The target was a thioesterase from Clostridia.

Target sequence: MENVKVGLKAKIETVAEPKDSAVNYGSGGVDVYSTPAMVGLMESAAKKAVDTFLPDGYTTVGIKLDIKHLAATPIGMKVKAEAELIEVDGRKLTFKVEAYDEAEKIGEGLHERFVIDSEKFLSKLNNKTIK

Starting minibinder sequence: GELTIVESPDGTTVTGSVEYDEDELMPDFPAETSISIEVSPDAFPPEVRRRQLKAVKAFARRRGLNQ

Co-folded model of the target and the binder:
């Protein structure tokens, strides 16, 4: 965790594709980039911002999303998500997240991730089905 | 865990509870996790916004079930 410090950032850019539209907008209507796709891109940017700074065998899982979708984006337009680590509290990481299309900011908010040992976390998830 | 879903005119909030045995490898893991996603009422035509809100609800529920 020594290398996981406030100020780490990442950007991920993609093109809004039909598979990323809200389900069943129809082929003849206006296809728009879905809110879930935008949020997923923002989460991926946050994960990317810290991944290479974690010890081997460690990753992060999302524990909080507080996100606003501010503007519509047509399918076919480029979208970008940006994440910056703004607070470290033990294993809890808080990110400022933003998303943009080619014209404007389309999303913003806060995202929290928690650092976990991958093997231990998967073991605990498997045990849930026993109870 | 247990899911609580709250819908509002602006968005959907899903809170899920997480149970873990006491474990030194995961100290301070939160007992609850949350997804709060707002779809701005001014950003979308009403029909499109309704579709976004439906998609958000499904998304948040899947993430709450997969924590």
């Amino acid at each position: 965790m020594e290398n996981v410090k406030v100020g780490l950032k990442a950007k991920i850019e993609t093109v809004a594709e039909p598979k990323d539209s809200a389900v069943n907008y129809g082929s003849g209507g206006v296809d728009v980039y879905s809110t879930p796709a935008m949020v997923g891109l923002m989460e991926s940017a946050a994960k990317k911002a810290v991944d290479t700074f974690l010890p081997d065998g460690y990753t992060t899982v999302g524990i909080k999303l507080d996100i606003k979708h501010l503007a519509a984006t047509p399918i076919g337009m480029k979208v970008k998500a940006e994440a910056e680590l703004i607070e470290v509290d033990g294993r809890k990481l808080t990110f400022k997240v933003e998303a943009y299309d080619e014209a404007e900011k389309i999303g913003e908010g806060l995202h929290e991730r928690f650092v976990i040992d991958s093997e231990k976390f998967l073991s605990k998830l498997n045990n849930k089905t026993i109870k | 865990g247990e899911l609580t879903i709250v819908e509002s005119p602006d968005g959907t909030t899903v809170t899920g509870s997480v149970e873990y045995d006491e474990d030194e490898l995961m100290p301070d893991f939160p007992a609850e996790t949350s997804i709060s996603i707002e779809v701005s009422p001014d950003a979308f035509p009403p029909e499109v916004r309704r579709r976004q809100l439906k998609a958000v609800k499904a998304f948040a529920r899947r993430r709450g079930l997969n924590q």

Every structure and every effect on binding described here was predicted by computation, and none was measured.

The first variant changed binder Met26 to Glu and Phe44 to Glu, and was predicted to be severely damaging. Both sat in loops. Position 26 traded packing against target Lys124 for contacts that included a salt bridge to target Arg91. Phe44 had rested on target His69, Ala71 and Ala72, whereas Glu44 found no lasting partner. Losing the ring may have outweighed the new salt bridge, though the substitutions were not separated.

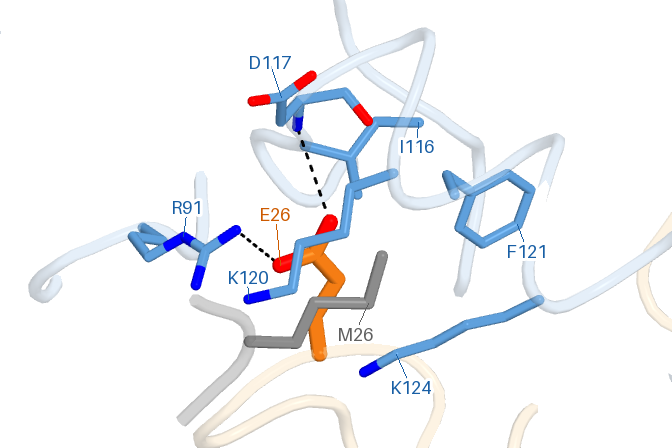
Binder Met26 to Glu near target Arg91, Ile116 and Lys124, with the old side chain gray, the new one orange and target residues blue. Only one of the repeated predictions is pictured each time, with dashes for its possible hydrogen bonds; the description keeps to bonds found in a majority of the models.

Changing binder Ser34 to Tyr and Ile37 to Gly was also predicted to be very damaging. In the parent sequence, the best design so far, both lay in the third strand, where Ser34 made backbone hydrogen bonds with target Ile63 and Leu65, and Ile37 touched target Val39. The variant could not be placed reliably on the target. Flexible glycine may have destabilized the strand.

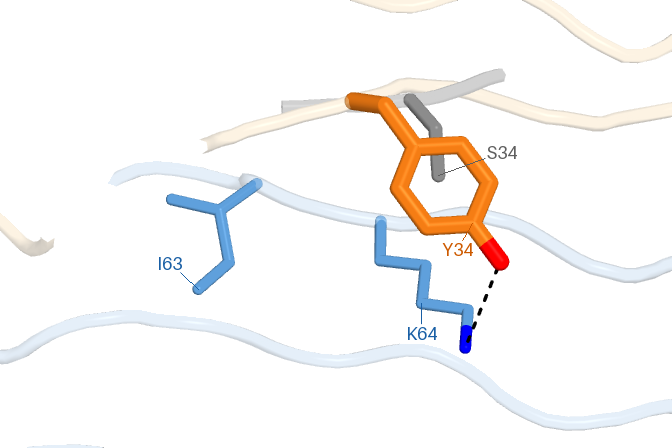
Binder Ser34 to Tyr beside target Ile63 and Lys64.

Binder Phe29 to Ala with Gln52 to Ile was predicted to be tolerated, with no real change, so the parent sequence stayed. Loop residue Ala29 kept target Phe114 but no longer reached Val61 or Ile63. In the helix, Ile52 gave up hydrogen bonds to target Tyr33 and Thr35 and leaned on Ala22. The contacts did not explain why these losses cost so little.

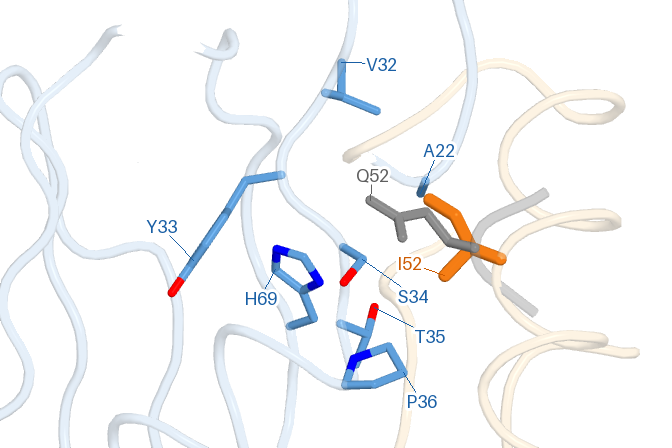
Binder Gln52 to Ile among target Ala22, Tyr33, Ser34 and Thr35.

Pairing binder Gln52 to Ile with Ala55 to Phe gave a variant predicted to be severely damaging. Ala55 had sat against target Pro36, and the phenylalanine additionally reached target Ala22 and Tyr25. Since Ile52 had been tolerated in other company, suspicion fell on the ring, which perhaps crowded the helix despite adding contacts.

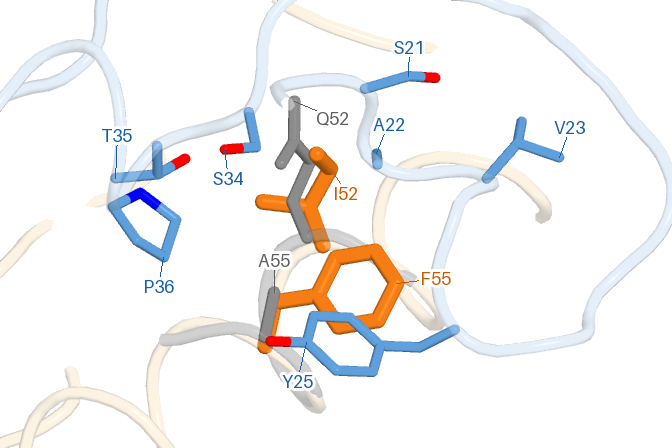
Binder Gln52 to Ile and Ala55 to Phe near target Ala22, Tyr25 and Pro36.

Next came binder Thr33 to Met and Ile37 to Arg, together predicted to be highly damaging. The original strand residues had touched target Ile63 and Val39, respectively. No dependable bound arrangement emerged, so the new contacts were unknown, but a charge facing that valine was a plausible liability.

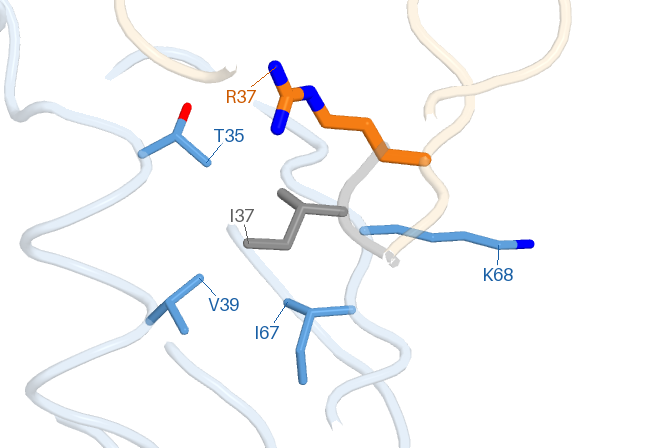
Binder Ile37 to Arg, overlaid on the parent's pose, near target Thr35, Val39 and Ile67.

On its own, binder Pro30 to Ile was predicted to be damaging. The proline had nestled against target Ile63 and Phe114. Isoleucine held neither, and binder Thr33 also lost target Ile63. Proline restricts the backbone, so it probably shaped this loop in a way that hydrophobicity alone could not replace.

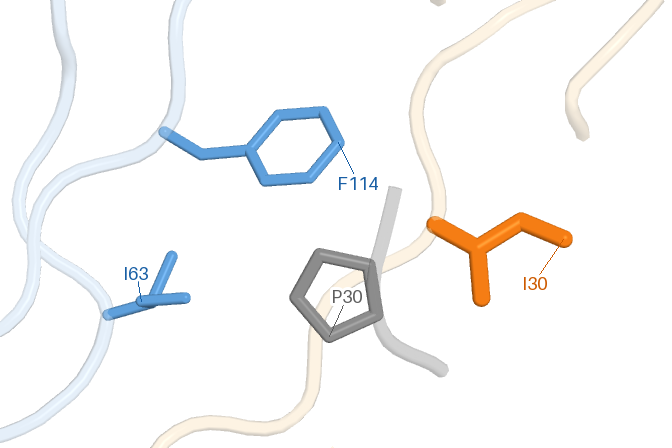
Binder Pro30 to Ile beside target Ile63 and Phe114.

A variant carrying binder Gly1 to Glu and Phe59 to Leu was predicted to be strongly damaging. Gly1 had only grazed target Lys128, and Glu1 made no persistent contact. In the helix, Leu59 still met target Pro36 and Val39, as the ring had. The contacts offered little explanation for so large an effect.

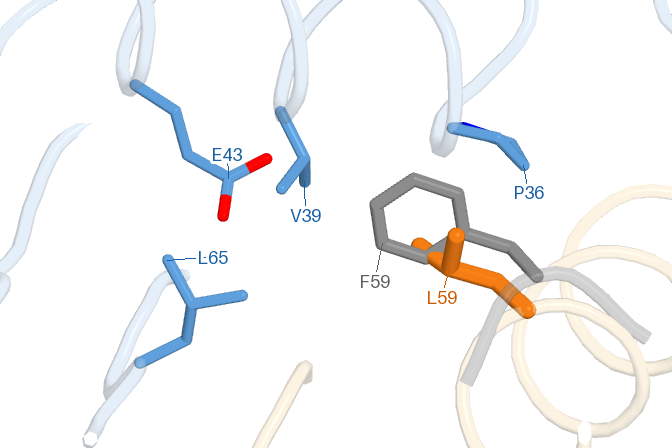
Binder Phe59 to Leu near target Pro36, Val39 and Leu65.

The single substitution of binder Gln52 to Trp was predicted to be severely damaging. Tryptophan kept a hydrogen bond to target Thr35 but lost those to the backbone of Tyr33 and Thr35, while binder Ala55 came away from target Pro36. Because the tolerated Ile52 variant had also lacked those bonds, excess bulk seemed the likelier cause.

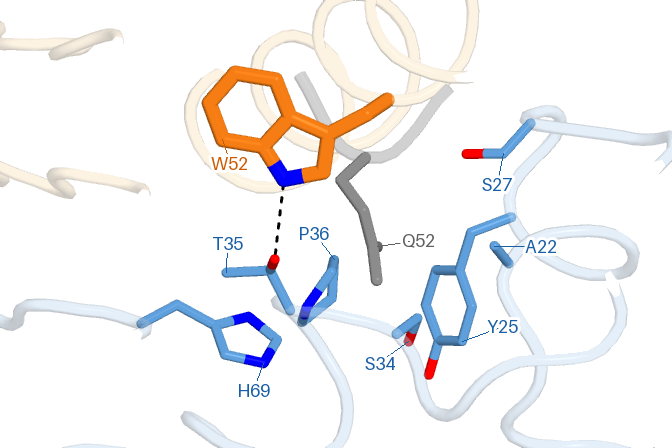
Binder Gln52 to Trp among target Ala22, Ser34, Thr35 and Pro36.

Changing binder Arg63 to Phe was predicted to be advantageous. This helix position exchanged a salt bridge with target Glu43 for packing against target Gly62, Ile63 and Leu65. An exposed salt bridge competes with water, and covering the nonpolar surface of this target strand was probably worth more. This variant became the parent sequence.

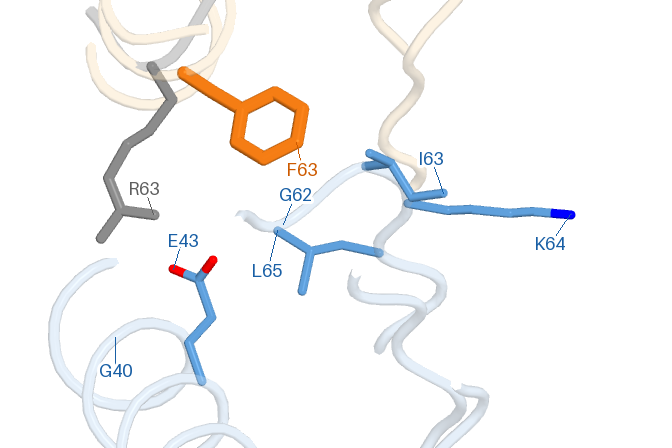
Binder Arg63 to Phe near target Glu43, Gly62, Ile63 and Leu65.

On that background, binder Ser36 to Ala was predicted to be tolerated, essentially neutral, and was not kept. Both residues made the same backbone hydrogen bonds with target Leu65 and Ile67, suggesting that the strand pairing had no need of the serine hydroxyl.

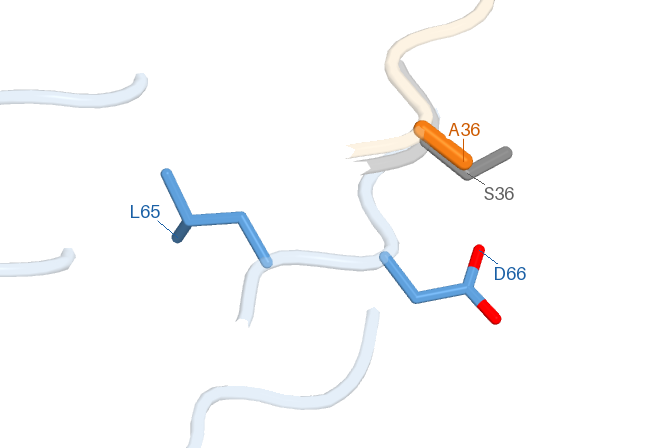
Binder Ser36 to Ala beside target Leu65 and Asp66.

Binder Gln52 to Ser combined with Phe59 to Tyr was predicted to be damaging. The short serine only brushed target Ala22 and Thr35, without glutamine's hydrogen bonds. Tyr59 retained target Pro36 and Val39 and gained a hydrogen bond to Glu43, but lost Leu65. Poorer packing at either helix position could have been responsible.

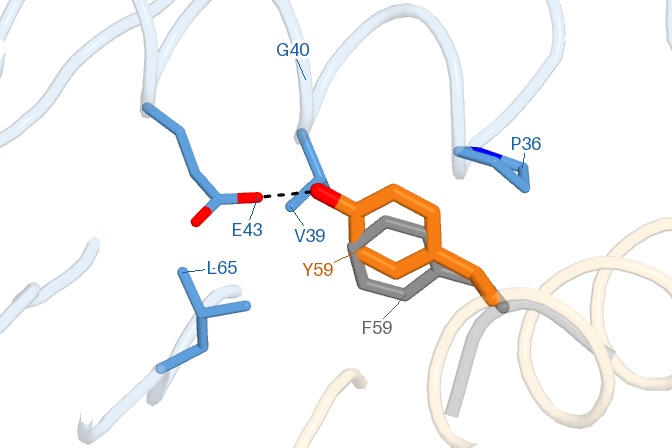
Binder Phe59 to Tyr near target Pro36, Val39, Glu43 and Leu65.

For binder Phe44 to Arg, the predicted effect was strongly damaging. Arginine still lay against target His69 and Ala72, and it hydrogen bonded to His69 and the backbone of Ala71. Those polar bonds apparently could not replace the fit of the aromatic ring, a reading consistent with the earlier Glu44 variant.

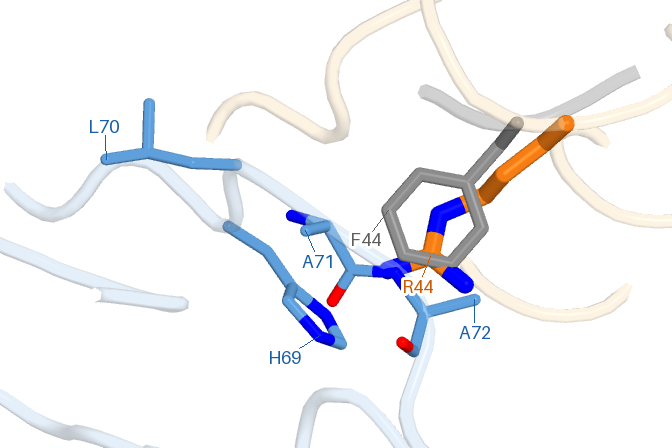
Binder Phe44 to Arg beside target His69, Ala71 and Ala72.

Together, binder Phe29 to Leu and Lys54 to Arg were predicted to be damaging. Leu29 kept target Phe114 but lost Val61 and Ile63, while helix position 54 lost a faint contact with target Tyr25. Reduced loop packing was an incomplete explanation, since the still smaller Ala29 had been tolerated with a different partner substitution and parent sequence.

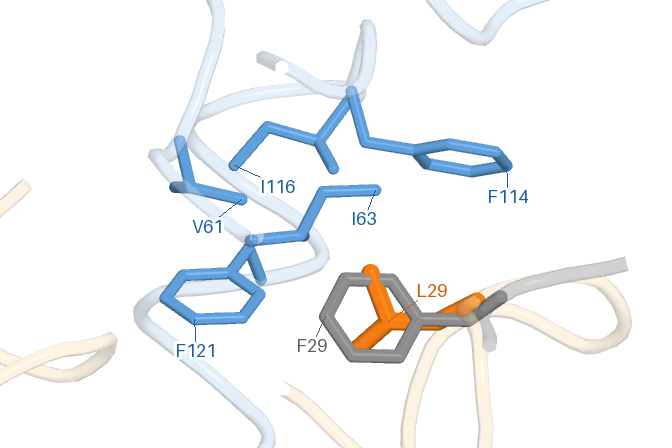
Binder Phe29 to Leu among target Val61, Ile63 and Phe114.

Changing binder Ser36 to His was predicted to be very damaging. The backbone pairing survived, and histidine added packing and a hydrogen bond with target Asp66. Elsewhere, however, binder Ile37 lost target Val39, and binder Val56 lost target Pro36. Given that alanine had been neutral, this position seemed to need a small side chain.

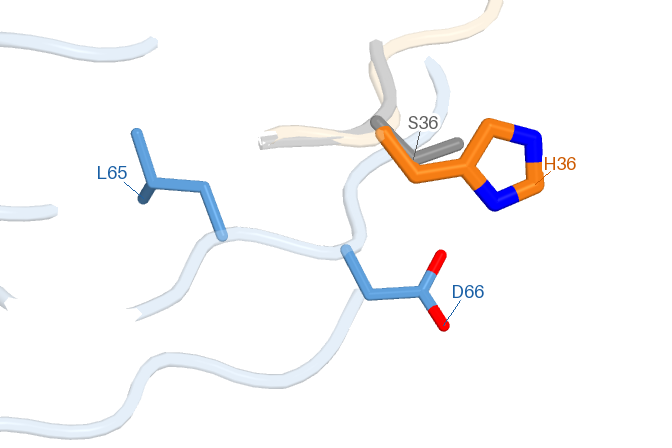
Binder Ser36 to His beside target Leu65 and Asp66.

The combination of binder Val18 to Tyr and Gly64 to Leu was predicted to be advantageous. Neither original residue had consistently touched the target. Tyr18, in the second strand, now lay against target Lys128, which Leu64 just reached from the helix, and binder Phe29 gained target Ile116. A ring can pack well along lysine's hydrocarbon stem, and leucine favors a helix more than glycine does, so either might have helped. Both were carried into the parent sequence.

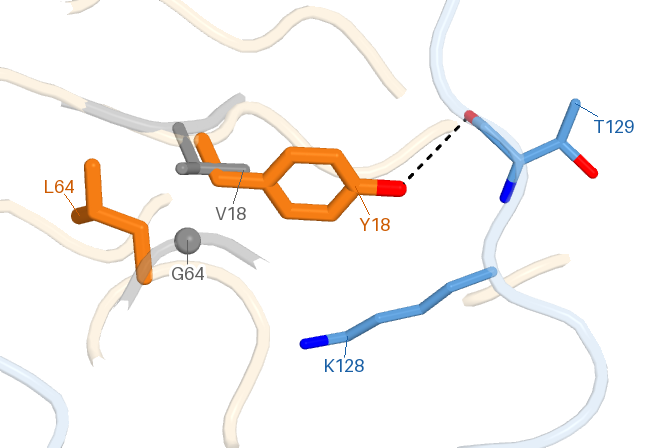
Binder Val18 to Tyr and Gly64 to Leu near target Lys128 and Thr129.

Binder Leu3 to Lys was predicted to be damaging. The leucine, in the first strand, had packed against target Ile130, whereas lysine found no stable partner. A charged side chain was presumably a poor match for that nonpolar residue.

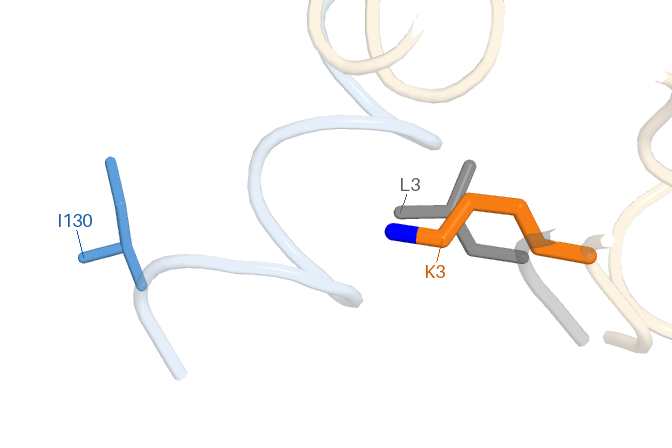
Binder Leu3 to Lys beside target Ile130.

The best design overall carried Val18 to Tyr, Arg63 to Phe and Gly64 to Leu, a set predicted to be highly advantageous relative to the start.

Its sequence was: GELTIVESPDGTTVTGSYEYDEDELMPDFPAETSISIEVSPDAFPPEVRRRQLKAVKAFARRFLLNQ

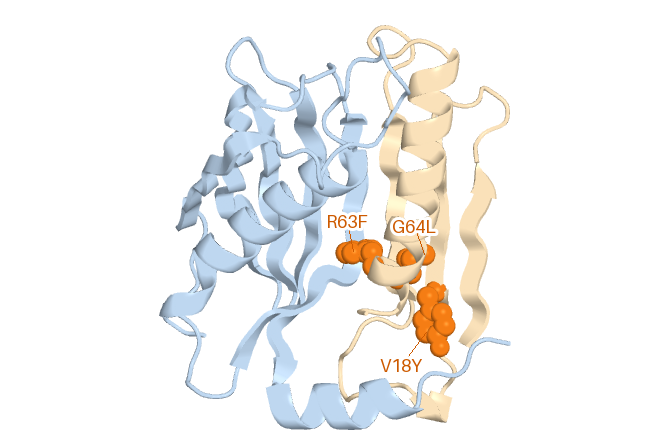
The whole final complex, with the target pale blue, the binder pale orange and side chains that differ from the start as orange spheres.

Taken together, the predictions favored a binder whose strand, through residues 34, 36 and 38 and on to loop residue 40, paired its backbone with the target from Ile63 to His69. Along that strand they favored a small residue at 36, either serine or alanine. In the binder's flanking loops they favored proline at 30, against target Ile63 and Phe114, and phenylalanine at 44, against target His69, Ala71 and Ala72. Nonpolar side chains were preferred to charged ones at binder position 63, over the target strand, and at position 3, beside target Ile130.

Evidence from paired substitutions was less specific, but supported binder Tyr18 with Leu64 near target Lys128, and keeping binder Ile37, Ala55 and Phe59 against the target helix bearing Pro36 and Val39. Glutamine suited binder position 52, although isoleucine was tolerated in one pairing, and the needs of position 29 remained unsettled. The predictions argued against bulk at binder positions 36, 52 and probably 55, and against charge at 3, 44 and possibly 37. They also gave little reason to pursue extra hydrogen bonds or salt bridges at the expense of nonpolar packing.